Recognition of a CSD domain-containing protein by a nanobody

The target was a CSD domain-containing protein from a marine sediment metagenome: MTELDNDRTGQILWFDPRKGIGFIGRDNGEKDLFVHWSNIDMDGFKTLKPGQIVSFDLGENHRGVQAVQVKIIKDVEDSEDEESKE

The starting nanobody, numbered sequentially like the target, was: EVQLVESGGGLVQPGGSLRLSCTTSTSLSSFDYMGWYRQAPGKQRELVASILRETDIYYADSMKGRFTISRDNARNTVFLEMNNLTTEDTAVYYCNAVRVYSDDDYDTYWGQGTQVTVSS

Folding the sequences together gives this model.
Amino acid sequence: MTELDNDRTGQILWFDPRKGIGFIGRDNGEKDLFVHWSNIDMDGFKTLKPGQIVSFDLGENHRGVQAVQVKIIKDVEDSEDEESKE
Amino acid sequence: EVQLVESGGGLVQPGGSLRLSCTTSTSLSSFDYMGWYRQAPGKQRELVASILRETDIYYADSMKGRFTISRDNARNTVFLEMNNLTTEDTAVYYCNAVRVYSDDDYDTYWGQGTQVTVSS
């Protein structure tokens, strides 16, 4: 399967679930991208973990560009065999 | 006013060890996040290890078991202890700190970097 190569993916560098903020590292050489929990597109408690691969759109806040509509596309420990538990 | 100064880099043989230090000009407890990053020539900067709020430690998968991040609040210093080094660890290593004032008001600080070269 071929995924689209674009500048809308990155890796979570860190995320503080208590303050609800963190940063996304981008492989295209752009500056790290700020993410606020309210812009994470997931059900339940909105949080991220270092090492996750995410997709996002670009938005703006008071400081400039930020990530919006952030979705996890590859989780950490994705190599584990846990499918049998479903 | 905030300064981060890295030290401890140098030339080391494969299998060797180095300990990097990052000394800050202010109390470490004033930072919400501190981390070590590296950048090899022609590569993107990558996260190596970090400490969130003094206690939540993270290591990138390729560093697990080889690298240890720690902090000494009394000396305002964060360490990266690197063991079993390979040529793939050759890079400039950077110390990073973030201070958060509110949800969207933060400052990001970087040191100048210290070169680590692993060569036989």

All structures and changes in binding were predicted by computation, and none was confirmed by measurement.

1. Introducing R53K + Y106M into the binder lowered its predicted affinity for the target. The edits exchanged one positive side chain for another in CDR2 and replaced an aromatic ring with a flexible thioether in CDR3. Neither design could be placed reliably on the target, so contacts offered no explanation. The starting sequence remained the working design.

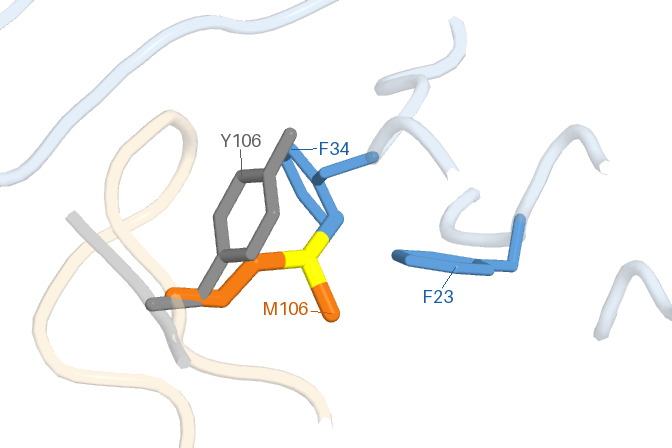
Y106M near target Phe23 and Phe34, with the old binder laid onto the new pose; in close-ups, old side chains are gray, new ones orange and target residues blue. Throughout, dashed lines are the polar contacts of just the one model drawn; only those that persist from model to model count as bonds in the text.

2. Y58P + V100I + Y106S tended to worsen binding in the predictions. Proline constrained the CDR2 backbone, while CDR3 gained a methyl group at position 100 and lost its ring at 106. The binding geometry again stayed uncertain, and the edits were dropped.

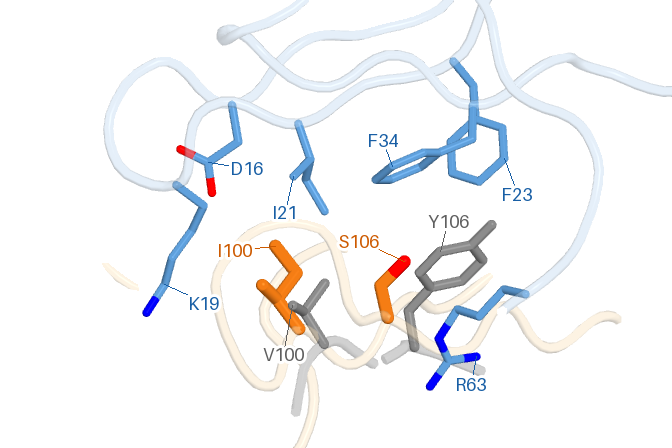
Y106S + V100I with target Asp16, Lys19, Ile21, Phe23, Phe34 and Arg63.

3. D56E + V98A + T108S was predicted to improve binding greatly. A well-defined complex emerged. In CDR2, Glu56 formed a salt bridge with target Arg18. In CDR3, Ala98 lay against target Trp14 and Phe23, and Ser108 met Phe23 while hydrogen-bonding to target Asp32. Removing two β-branched side chains may have let the binder settle closer to these aromatic rings, and the longer acid may have reached the arginine more easily. No edit could be credited alone, and all three entered the working design.

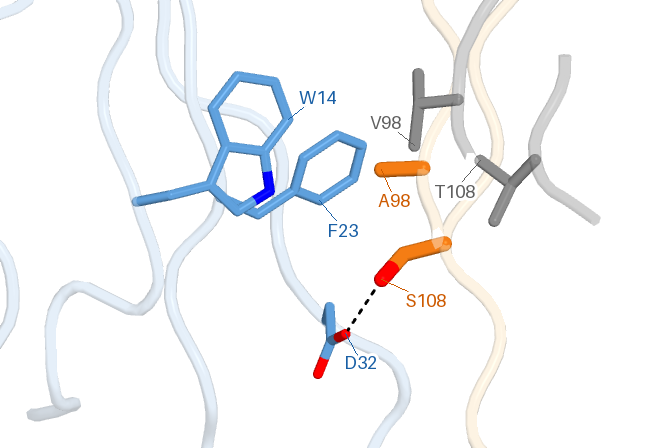
V98A + T108S with target Trp14, Phe23 and Asp32.

4. Y33W + L52W + D107W strongly disfavored binding in the model. Trp33 in CDR1 kept the tyrosine's contact with target Trp14, but Trp52 met target Arg18 instead of Trp14 and Asp16, and Trp107 gave up a salt bridge to target Arg63. The binder shifted. Its Val100 gained contacts with target Trp14 and Lys19, but its Arg53 parted from target Asp16 and its Ala98 from Phe23. The added bulk probably did not fit the earlier arrangement, and the edits were discarded.

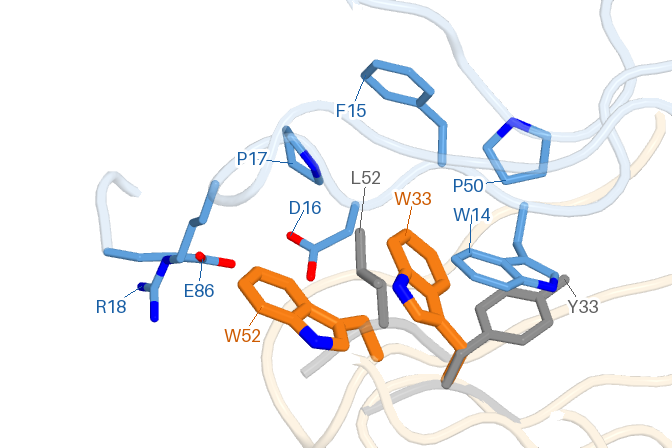
Y33W + L52W near target Trp14, Phe15, Asp16, Pro17, Arg18 and Pro50, with the old binder laid onto the new pose.

5. L52F + E56K + S108G made the binder's predicted binding much worse. No reliable complex remained. In the working design, Leu52 had rested against target Trp14 and Asp16, Glu56 had paired with target Arg18, and Ser108 had hydrogen-bonded to target Asp32. A larger ring, a reversed charge and a missing hydroxyl were each plausible causes. None of the edits was kept.

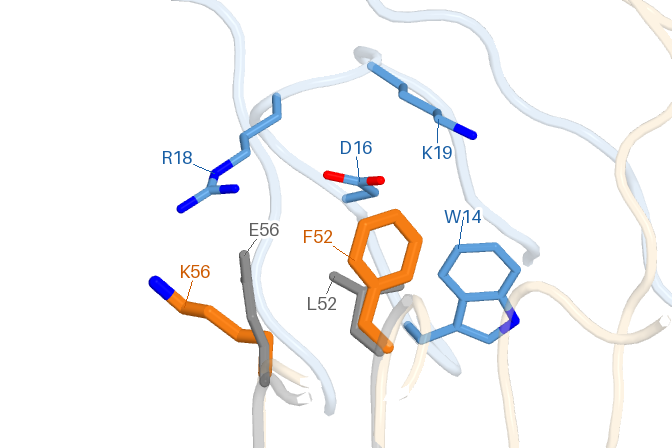
L52F + E56K near target Trp14, Asp16, Arg18 and Lys19, with the variant laid onto the earlier design's pose.

6. Introducing Y33H + D104T decreased the computed affinity. His33 still touched target Trp14. In CDR3, Thr104 lay against target His62 and Arg63 but lacked the backbone hydrogen bond that Asp104 had made to Arg63. Framework Arg45 also lost its backbone hydrogen bond to target Gln11, while binder Tyr58 gained contact with target Pro50. The lost bonds may have outweighed the new packing, and the working design stood.

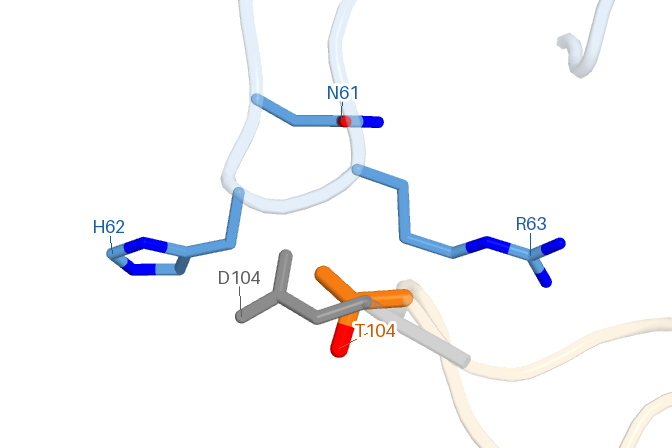
D104T with target Asn61, His62 and Arg63.

7. R53Y + V100G + Y106D worsened modelled binding severely. The complex became uncertain. Binder Arg53 had formed a salt bridge with target Asp16, Val100 had covered target Ile21 and Phe34, and Tyr106 had lain against target Phe23, Phe34 and Arg63. Glycine offers no side chain to such a nonpolar patch, and aspartate is costly to bury there, which could account for the loss. The edits were set aside.

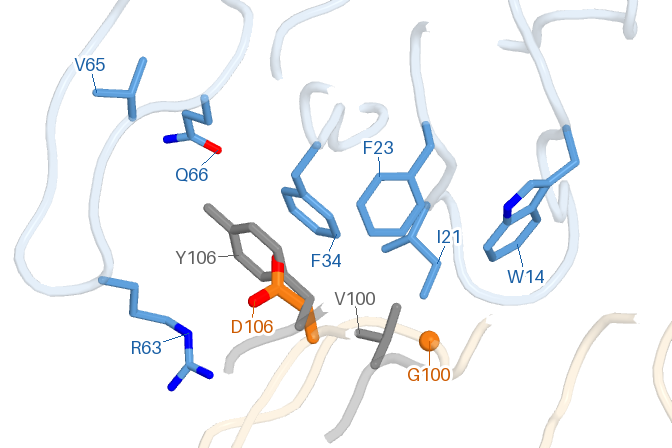
Y106D + V100G with target Trp14, Ile21, Phe23, Phe34, Arg63, Val65 and Gln66.

8. L52F + D103E + D105R was expected to impair binding greatly. Again the binder found no dependable placement. Its Asp103 had only grazed target Phe34, His36 and Asn61, and its Asp105 only Arg63, where an arginine might be repelled. Phe52 recurred from trial 5, suggesting that an aromatic ring fitted poorly beside target Trp14 and Asp16, although it was never tested alone. The working design was unchanged.

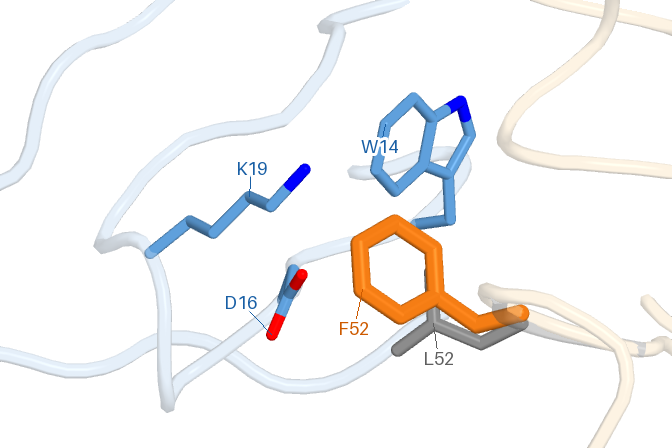
L52F near target Trp14, Asp16 and Lys19, with the variant laid onto the earlier design's pose.

9. Y33M + D103E + D104W favored binding in the predictions. Met33 preserved the contact with target Trp14, and Glu103 reached target Phe34 and Gln66 more fully than the shorter acid had engaged its neighbors. Trp104 gave up contact with target His62 and a backbone hydrogen bond to Arg63, but spread across Asn61 and the stretch from Arg63 to Gln66. Binder Val100 also gained target Phe23, and binder Arg53 gained Lys19. The broad indole plausibly added useful buried surface, though its share was not isolated. All three edits joined the working design.

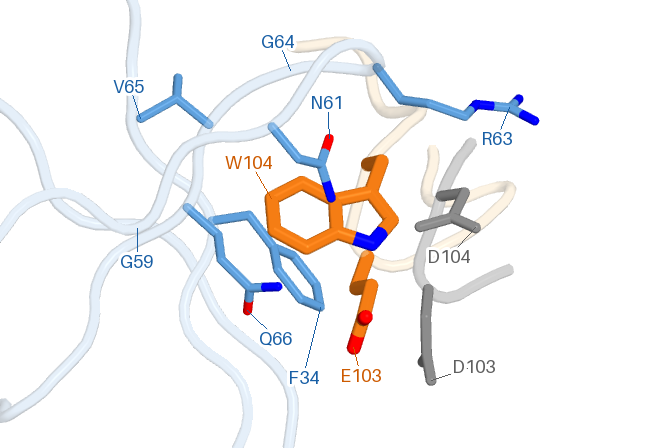
D104W + D103E with target Phe34, Asn61, Arg63, Gly64, Val65 and Gln66.

10. D32Y + Y58K made the binder bind better in the model. In CDR1, the binder's Asp32 had formed a salt bridge with target Lys19. Tyr32 instead nestled against target Trp14, Asp16 and Ile21 and hydrogen-bonded to Asp16. In CDR2, Lys58 replaced a glancing contact with target Pro50 by a hydrogen bond to the backbone of Phe15. Together these interactions appeared to be worth more than the lost ion pair, and both edits were carried forward.

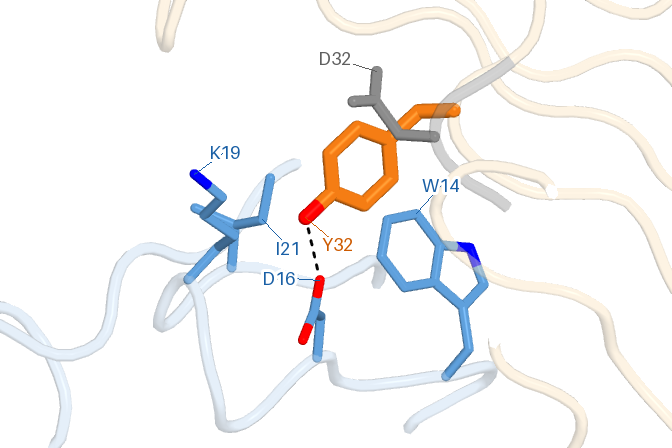
D32Y with target Trp14, Asp16, Lys19 and Ile21.

11. Introducing L52I + E56T + I57P into CDR2 left the predicted affinity about the same. Ile52 kept target Asp16 but lost Trp14, Thr56 surrendered the salt bridge to target Arg18, and position 57 remained out of steady contact. Binder Arg53 lost its salt bridge to Asp16, but also escaped the nearby positive charge of Arg18 and made a backbone hydrogen bond to that residue, which binder Thr55 now touched too. These exchanges may have cancelled out. The working design was retained.

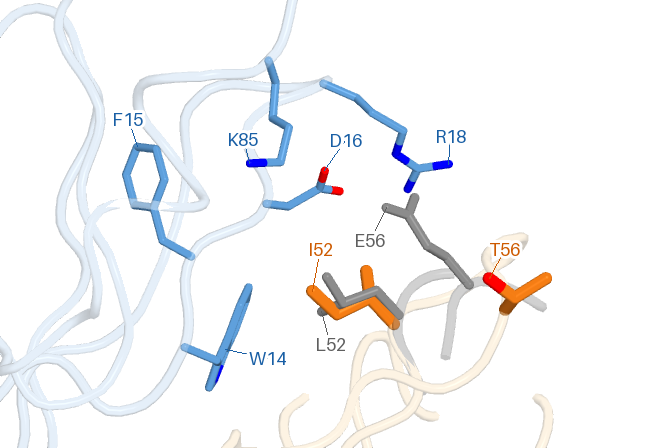
L52I + E56T with target Trp14, Phe15, Asp16 and Arg18.

12. W104T + Y106M weakened computed binding sharply. Thr104 only brushed target Asn61, His62 and Arg63, leaving the rest of the tryptophan's footprint. Met106 still lay against target Phe23 and Phe34, and reached Ile21, but could not reproduce the tyrosine's hydrogen bonds to the backbone of target Phe34 and Val65. The salt bridge from binder Glu56 to target Arg18 also disappeared. Nonpolar contact alone seemed a poor substitute for the two aromatic side chains, and neither edit was adopted.

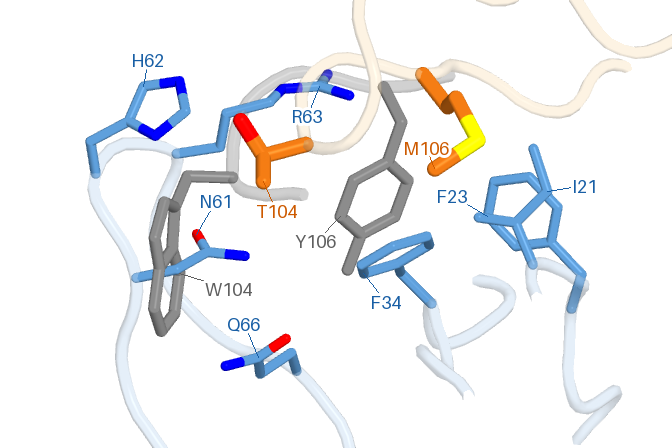
Y106M + W104T with target Ile21, Phe23, Phe34, Asn61, His62, Arg63 and Gln66.

13. L52I + I57G + Y59F made little difference to predicted binding. Gly57 had no lasting contact, and Phe59 only skimmed target Phe15. As in trial 11, Ile52 lost target Trp14, binder Arg53 lost both its attraction to Asp16 and its repulsion from Arg18, and binder Thr55 met Arg18. This part of CDR2 appeared to tolerate modest rearrangement, but the edits were not taken up.

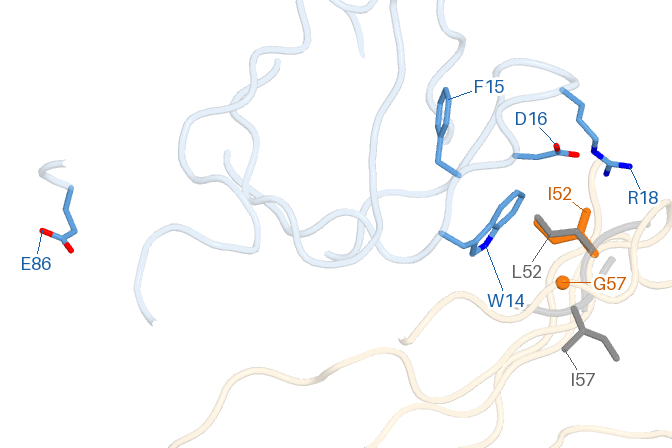
L52I + I57G with target Trp14, Phe15, Asp16 and Arg18.

14. Y32N + W104D + S108T strongly disfavored modelled binding. Asn32 made only slight contact with target Lys19, in place of the tyrosine's hold on Trp14, Asp16 and Ile21. Asp104 touched only target His62, and Thr108 kept target Phe23 but lost the hydrogen bond to target Asp32. A new hydrogen bond from framework Gln44 to target Asp27 apparently could not offset losses in three separate places. The edits were rejected.

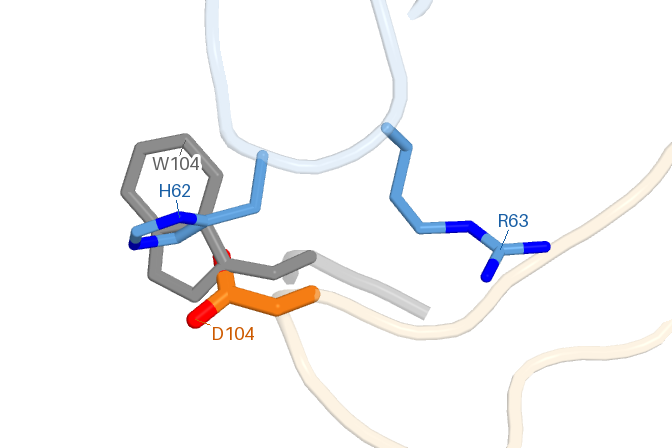
W104D near target His62 and Arg63, with the old binder laid onto the new pose.

15. R53P + S108H made the expected binding far worse. Pro53 scarcely reached target Asp16, and the arginine's contacts with target Arg18 and Lys19 were gone. His108 hydrogen-bonded to both target Trp14 and Asp32, yet the binder shifted. Despite new interactions elsewhere, its Tyr32 left target Ile21, its Leu52 left Asp16 and its Ala98 left Phe23. The larger histidine or the rigid proline may have disturbed the overall fit, and the working design stayed in place.

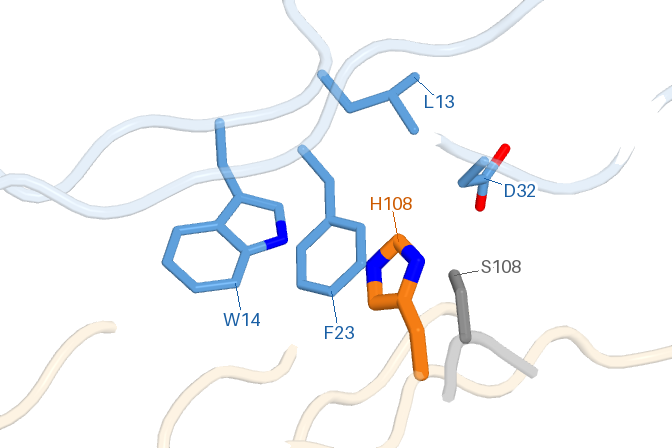
S108H with target Leu13, Trp14, Phe23 and Asp32.

16. Introducing Y32R + E103L greatly decreased the predicted affinity. Arg32 still lay against target Trp14 and Ile21 and formed a salt bridge with Asp16. Leu103 touched target Phe34 and His36 but lost the glutamate's hydrogen bond to Gln66. Binder Glu56 also parted from target Arg18, and binder Val100 from Phe23. These changes explained so large a drop only in part, though a positive charge near target Lys19 may have contributed. Neither edit was kept.

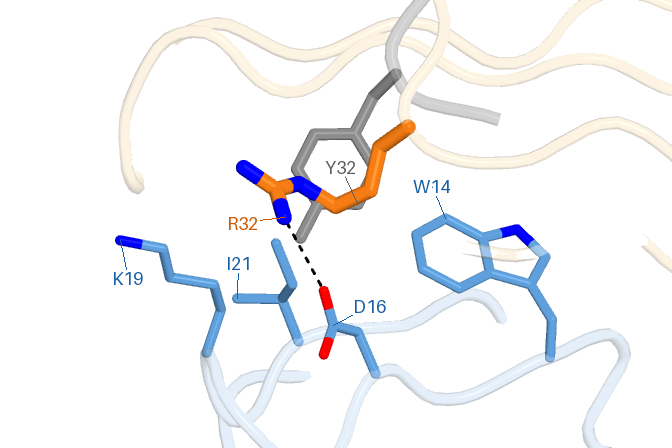
Y32R with target Trp14, Asp16, Lys19 and Ile21.

The best design was the one from trial 10, carrying D32Y + Y33M + D56E + Y58K + V98A + D103E + D104W + T108S. It had a confidently modelled interface and was predicted to bind far better than the starting nanobody.

Its sequence was: EVQLVESGGGLVQPGGSLRLSCTTSTSLSSFYMMGWYRQAPGKQRELVASILRETEIKYADSMKGRFTISRDNARNTVFLEMNNLTTEDTAVYYCNAARVYSEWDYDSYWGQGTQVTVSS

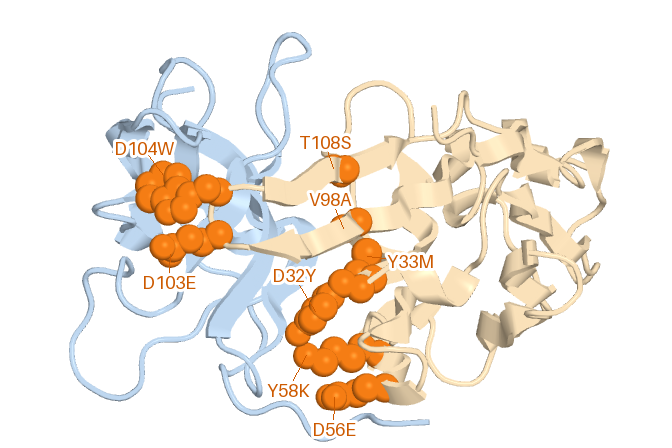
The whole final complex, with the target in pale blue, the binder in pale orange and the side chains that differ from the start as orange spheres.

The predictions favored a binder that covered the target's exposed nonpolar face of Trp14, Ile21, Phe23 and Phe34, although edits always came in groups and each preference remains an inference. On the binder, this meant a small Ala98 and Ser108 against target Phe23, with the serine bonding to target Asp32, and a compact hydrophobic Val100. Tyr32 and Tyr106 each combined a ring for packing with hydrogen bonding, the first to target Asp16 and the second to the target backbone. A broad Trp104 covered the target around Asn61 to Gln66, beside a Glu103 long enough to bond to Gln66. Binder Met33 and an aliphatic residue at position 52 bordered this face, Lys58 bonded to the backbone of target Phe15, and framework Tyr37, Arg45, Leu47 and Trp110 extended the interface.

The predictions were tolerant at binder positions 57 and 59, and the CDR2 salt bridges could be traded for other contacts. They disfavored combinations that put an aromatic ring at 52, removed the tyrosine at 32 or 106, shrank 100 or 104, or replaced Arg53 or Ser108. Overall, they favored close packing supported by hydrogen bonds, and a new polar contact did not make up for disturbing that fit.